Design review of a nanobody against a Pseudodonghicola thioesterase domain-containing protein

The target is a thioesterase domain-containing protein from Pseudodonghicola, possibly a single domain of it. The site is a surface of strands and neighboring loops, where charged side chains surround a few small hydrophobic ones.

Target sequence: MRDQMWDQDMPNMDLGAFNRLVGVELDAWGPGLSRVVFDVEDKHMNGLGIAHGGSAMTGLDFAMGMAACYTPAGEPRRRCVTLSMNTQFLKALSPGRAVIEARQVGGGGKTVFLEAELRDAEADVCSRAQGVFRRIASEG

Starting nanobody sequence: QVQLVESGGGLVQVGGSLRLSCVVSGSFLSFYIMGWYRQAPGKRREMVADILFTGRTYYAGSVKGRFTISRDNAKKTSYLQMNNVKPEDTGVYYCRLLDFGAYWGQGTQVTVSS

The two are predicted to dock like this:
Amino acid sequence: MRDQMWDQDMPNMDLGAFNRLVGVELDAWGPGLSRVVFDVEDKHMNGLGIAHGGSAMTGLDFAMGMAACYTPAGEPRRRCVTLSMNTQFLKALSPGRAVIEARQVGGGGKTVFLEAELRDAEADVCSRAQGVFRRIASEG
Amino acid sequence: QVQLVESGGGLVQVGGSLRLSCVVSGSFLSFYIMGWYRQAPGKRREMVADILFTGRTYYAGSVKGRFTISRDNAKKTSYLQMNNVKPEDTGVYYCRLLDFGAYWGQGTQVTVSS
Repeated sequence: MRDQMWDQDMPNMDLGAFNRLVGVELDAWGPGLSRVVFDVEDKHMNGLGIAHGGSAMTGLDFAMGMAACYTPAGEPRRRCVTLSMNTQFLKALSPGRAVIEARQVGGGGKTVFLEAELRDAEADVCSRAQGVFRRIASEG
Repeated sequence: QVQLVESGGGLVQVGGSLRLSCVVSGSFLSFYIMGWYRQAPGKRREMVADILFTGRTYYAGSVKGRFTISRDNAKKTSYLQMNNVKPEDTGVYYCRLLDFGAYWGQGTQVTVSS
């Protein structure tokens, strides 16, 4: 079971240039669990005026990856890579706050299986994803 | 099973104030997101306010500056302070918990009268 999650004292960490570009933020993080938030803005829109599917997929991938490689405070950062990801787009994602929740549903050791849901500000599920991730050794 | 119970609804005069409470009980993880939504007759349910586990808040434009969402994690309670209420604020107010799934309360009626 995950420990008490930190709140606004969440460790400052560089989430990477692409995640900064999309604007994803880690809201909660624990063993096999993560929550990611981002504000859907004009920069995320496709030609139809709804969020580009790639924007949603970036957040879903990030959330599942963070859940896969939870790192307790004070330990060397654990990392993982995406091996595969499948996404269903169920409802158009409009401007506003998006919340993504990911959880490990299987695997262990190096290969882990994750799922995630993305909800809009109305709490409607807009996308679901399933992913396979590979934990990689951290370099000390 | 997650259960949410709203309280504090009722009749309030235009320009007045009201405080809603939502107590969460049952089996859930500790880092949930709380929110308040409302539904007027004949309209869709709309977001009023959210508060993330980190304390970050979001508000609908129609209530910003008048309503304040807060939470007491030790009591597993969310509050919606409604100030300077308007007739448009009339509706059923629902609290909602996000904790790897969305869970809703039964709602509490707020009626704004002159």

All structures and outcomes here come from computational prediction of the interface, and none is confirmed by experiment. Numbering is sequential along each chain and follows no antibody scheme. Every mutation is in the nanobody, and each trial builds on the reference, the best design so far.

At the start, binder Ile33 in CDR1, Leu52 in CDR2 and Leu98 in CDR3 cover target Val37 and Val99 between them. Binder Asp50 and Arg56 form salt bridges, and the framework meets the target loop from Ala121 to Ala123.

Trial 1 changes phenylalanine 28 to valine in CDR1 and alanine 102 to asparagine in CDR3, and the modelled interface improves. Binder Ala102 only grazes target Arg119, whereas the asparagine hydrogen bonds to the backbone of target Ala123. Position 28 goes from no stable contact to brushing target Arg2. The new hydrogen bond is a plausible cause, but neither mutation is tested alone. Both carry forward.

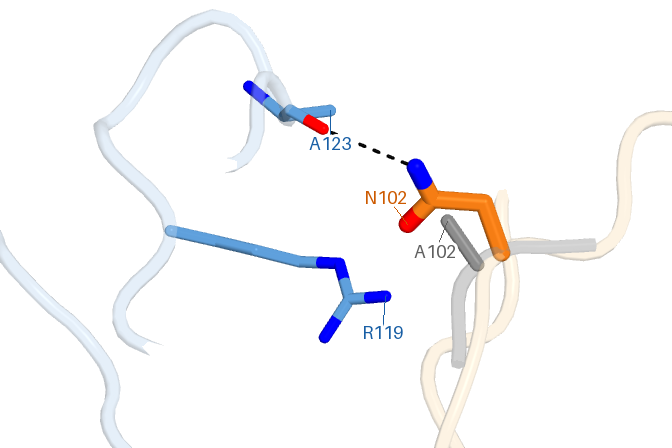
Alanine 102 to asparagine, with the old side chain in gray, the new one in orange, and target Arg119 and Ala123 in blue. Dashes in these pictures mark polar contacts in a single prediction; some don't hold up in repeat predictions, and the text doesn't count them.

Trial 2, threonine 54 to proline in CDR2, is computed to be strongly unfavorable. The threonine rests against target Asp27 and hydrogen bonds to it. Proline has neither a hydroxyl nor a backbone NH to offer and loses the contact. The salt bridge from binder Arg56 to target Asp39 also disappears.

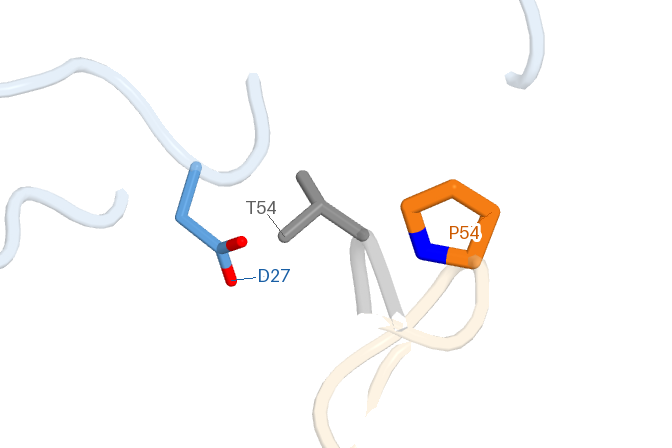
Threonine 54 to proline, beside target Asp27.

Trial 3 combines leucine 52 to serine and tyrosine 58 to leucine in CDR2 with leucine 98 to methionine in CDR3, and is predicted to impair binding severely. The original residues lie, respectively, against target Asp27 and Val37, target Asp39 and Arg97, and target Val99, Glu101 and Arg119. The variant cannot be placed reliably, and no single mutation can be blamed.

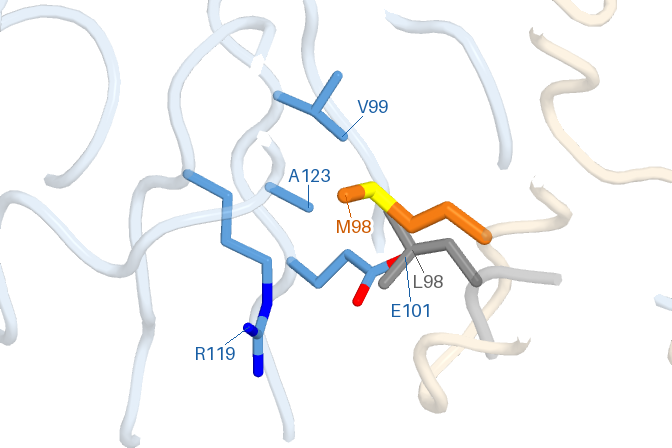
Leucine 98 to methionine, with target Val99, Glu101, Arg119 and Ala123.

In trial 4, isoleucine 33 to proline in CDR1, the modelled interface deteriorates sharply. The isoleucine sits on target Arg35 and Val99, while the variant has no dependable docked position. Proline may both remove that packing and distort the backbone.

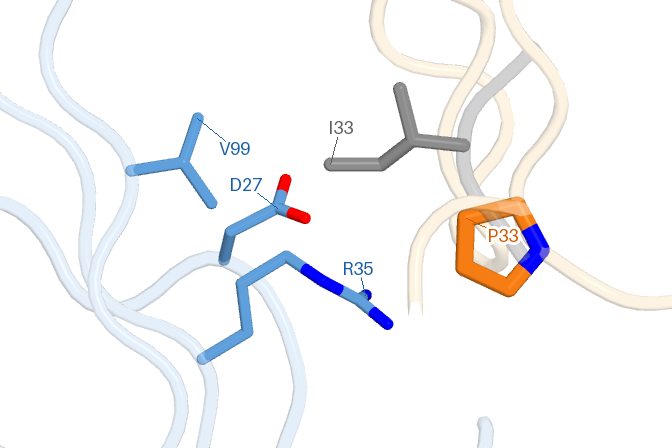
Isoleucine 33 to proline, with target Asp27, Arg35 and Val99.

Trial 5, leucine 98 to phenylalanine, is predicted to be highly deleterious. The leucine fits among target Val99, Glu101 and Arg119, and with phenylalanine the arrangement of the complex becomes uncertain. Both are hydrophobic, so the ring's size or shape is the likely problem.

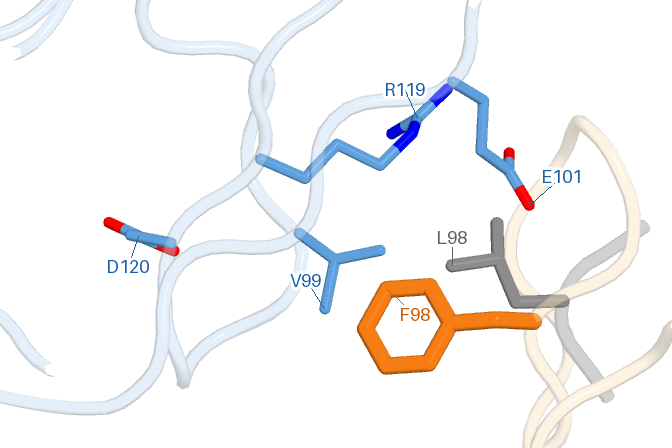
Leucine 98 to phenylalanine, with target Val99, Glu101, Arg119 and Asp120.

Trial 6, aspartate 99 to leucine in CDR3, is predicted to improve binding. The aspartate forms a salt bridge with target Arg2, while the leucine only skims target Arg35 and Glu101. These contacts do not explain the gain, although removing a negative charge near that glutamate may help. The leucine joins the reference.

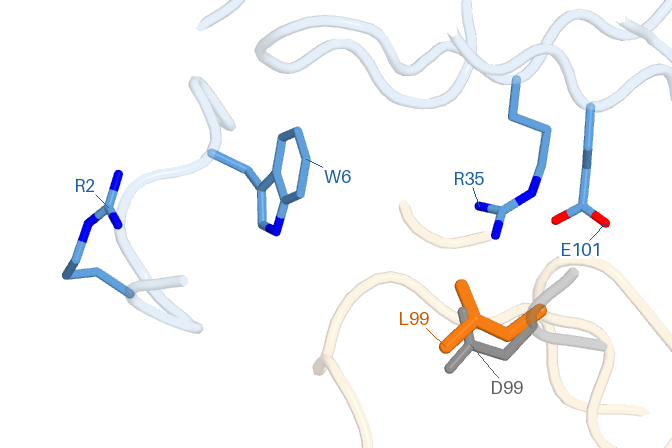
Aspartate 99 to leucine, with target Arg2, Trp6, Arg35 and Glu101.

Trial 7 changes leucine 52 to glutamate and is computed to be very unfavorable. The glutamate gains a salt bridge with target Arg97, but gives up the leucine's packing against target Asp27 and Val37 and puts a negative charge beside that aspartate. Binder Thr54 also loses its hold on target Asp27, and binder Arg56 its bridge to target Asp39. One new ion pair apparently cannot repay these losses.

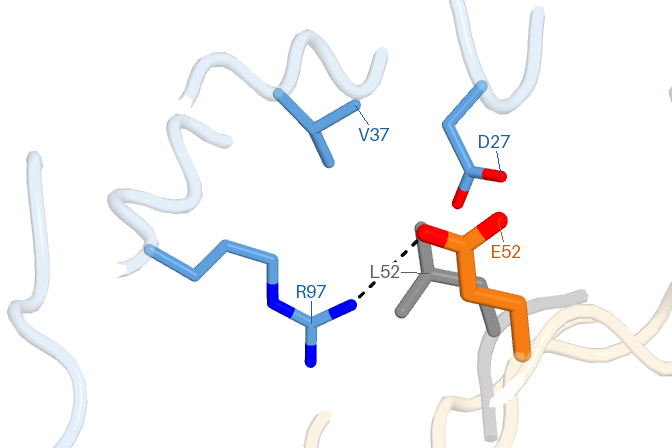
Leucine 52 to glutamate, with target Asp27, Val37 and Arg97.

Trial 8 pairs phenylalanine 53 to isoleucine with tyrosine 58 to serine, both in CDR2, and the modelled interface deteriorates greatly. The phenylalanine leans on target Gln8, and the tyrosine covers target Asp39 and Arg97, hydrogen bonding to the aspartate. Their replacements make only glancing contacts. Losing either ring, or both, could be responsible.

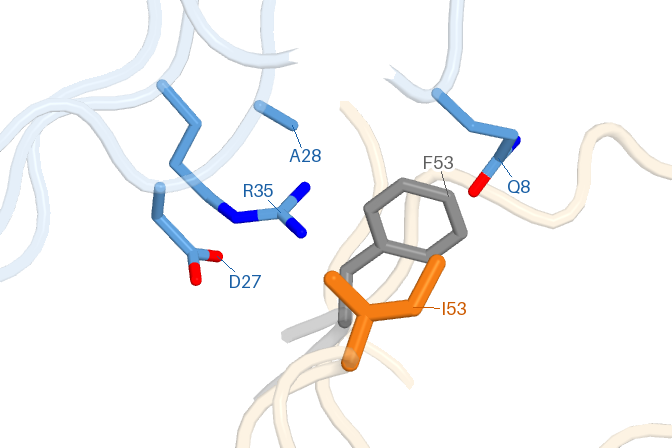
Phenylalanine 53 to isoleucine, with target Gln8, Asp27, Ala28 and Arg35.

Trial 9, arginine 56 to asparagine in CDR2, is predicted to be roughly neutral. Salt bridges with target Glu25 and Asp39 give way to a faint contact with target Arg97. Those bridges may contribute little overall, as often happens when water competes for the charges. The reference keeps the arginine.

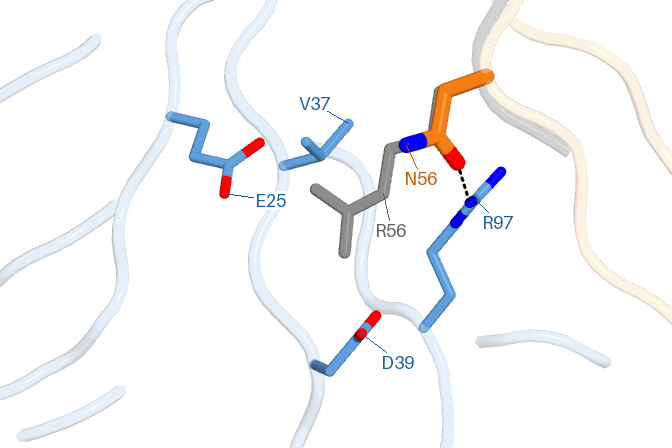
Arginine 56 to asparagine, with target Glu25, Val37, Asp39 and Arg97.

Trial 10, asparagine 102 to proline, is predicted to be strongly deleterious. The hydrogen bond to the backbone of target Ala123 is gone, and the proline scarcely reaches target Arg119. Binder Tyr37 and Trp104 also lose their packing against target Ala123, suggesting that the disturbance spreads to the framework contacts.

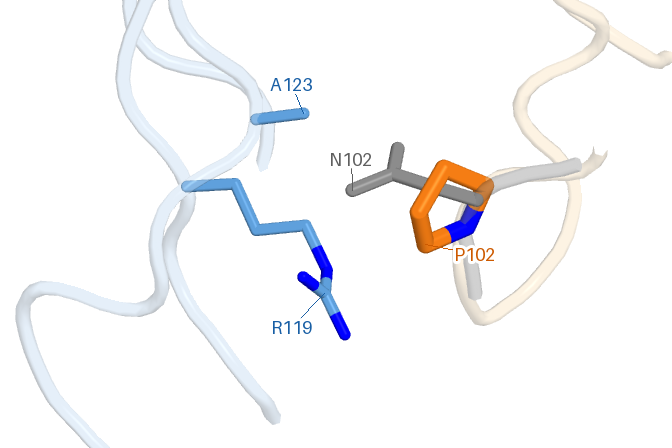
Asparagine 102 to proline, with target Arg119 and Ala123.

Trial 11 changes leucine 52 to asparagine and is predicted to impair binding greatly. The leucine covers target Asp27 and Val37, whereas the variant yields no trustworthy placement. Asparagine is similar in size but polar, so this result and the glutamate result suggest that the position needs a hydrophobic side chain.

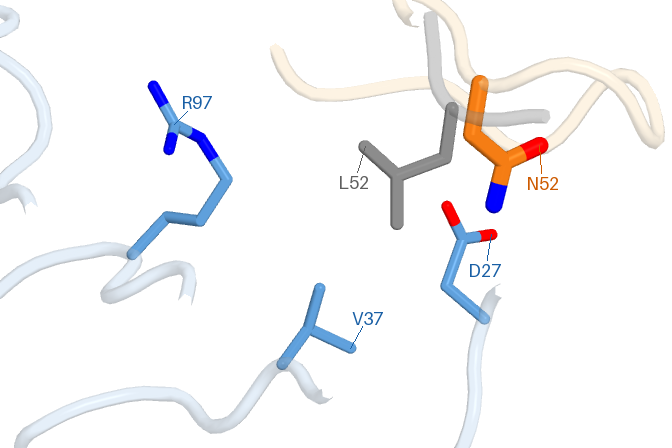
Leucine 52 to asparagine, overlaid on the earlier design's pose, with target Asp27, Val37 and Arg97.

Trial 12 combines leucine 29 to serine in CDR1 with arginine 56 to lysine and threonine 57 to leucine in CDR2, and is computed to be favorable. Position 29 trades packing against target Met1 for a light touch on target Trp6. The lysine keeps the bridges to target Glu25 and Asp39, and position 57 has no persistent contact before or after. The contacts offer no clear explanation. All three mutations carry forward.

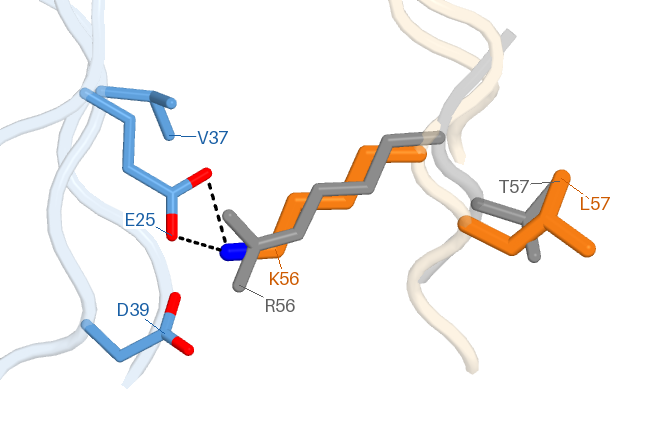
Arginine 56 to lysine and threonine 57 to leucine, with target Glu25, Val37 and Asp39.

In trial 13, lysine 56 to arginine and leucine 99 to aspartate, the modelled interface deteriorates sharply. Position 56 retains its salt bridges, while position 99 loses packing against target Trp6 and brings a negative charge close to target Glu101. Repulsion there would agree with trial 6, although the arginine may also contribute.

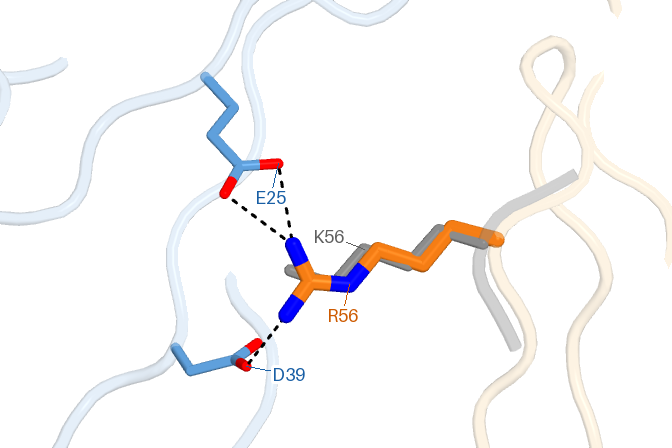
Lysine 56 to arginine, with target Glu25 and Asp39.

Trial 14, serine 29 to threonine, leaves the modelled interface essentially unchanged. A marginal contact with target Trp6 becomes an equally marginal one with target Asp3, in keeping with an exchange of similar hydroxyl side chains. The serine stays.

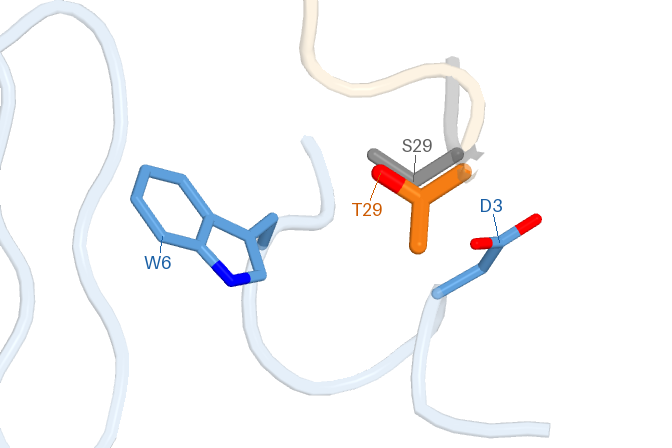
Serine 29 to threonine, with target Asp3 and Trp6.

Trial 15, phenylalanine 31 to serine in CDR1, is predicted to be beneficial. The phenylalanine lies across target Trp6, Asp7 and Gln8. The serine instead hydrogen bonds to the backbone of target Asp3 and rests on target Met5, while its own backbone keeps the bond to target Arg35. Binder Ser29 also gains a hydrogen bond to the backbone of target Asp3, and binder Phe53 gains packing against target Asp7. The smaller residue may let the target's N-terminal segment settle against CDR1. The mutation is kept.

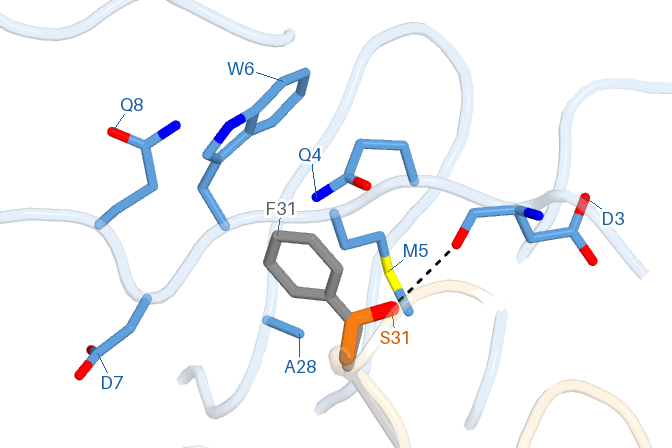
Phenylalanine 31 to serine, with target Asp3 through Gln8 and Ala28.

The trial 15 design is the best overall, with a confidently modelled interface and predicted binding far better than at the start. It carries Val28, Ser29, Ser31, Lys56, Leu57, Leu99 and Asn102.

Final nanobody sequence: QVQLVESGGGLVQVGGSLRLSCVVSGSVSSSYIMGWYRQAPGKRREMVADILFTGKLYYAGSVKGRFTISRDNAKKTSYLQMNNVKPEDTGVYYCRLLLFGNYWGQGTQVTVSS

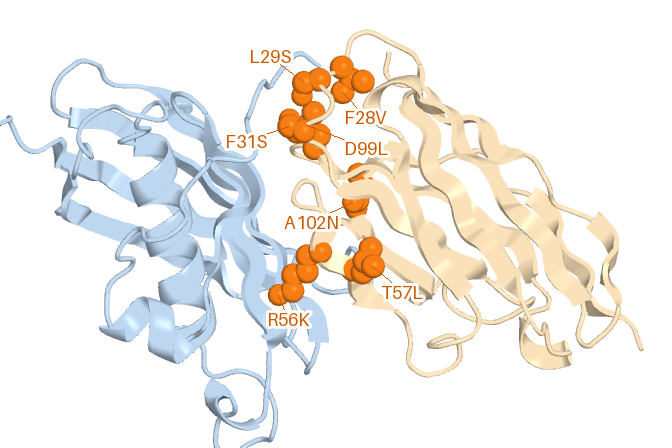
The whole final complex, with the target in pale blue, the binder in pale orange, and side chains that differ from the start as orange spheres.

The predictions favor an aliphatic center, with binder Ile33, Leu52 and Leu98 over target Val37 and Val99. Around it they favor hydrogen bond donors: binder Thr54 for target Asp27, binder Ser31 for the target's N-terminal backbone, and probably binder Asn102 for target Ala123. The aromatic binder residues Phe53 and Tyr58 are best kept, though the evidence comes from combined mutations. Binder Phe100 and Asp50 also sit in the interface but remain untested. Binder position 99 prefers leucine to aspartate, while position 56 pairs with target Glu25 and Asp39 yet tolerates asparagine. On the binder, the predictions argue against polar or acidic residues at 52, phenylalanine at 98, and proline at 33, 54 or 102.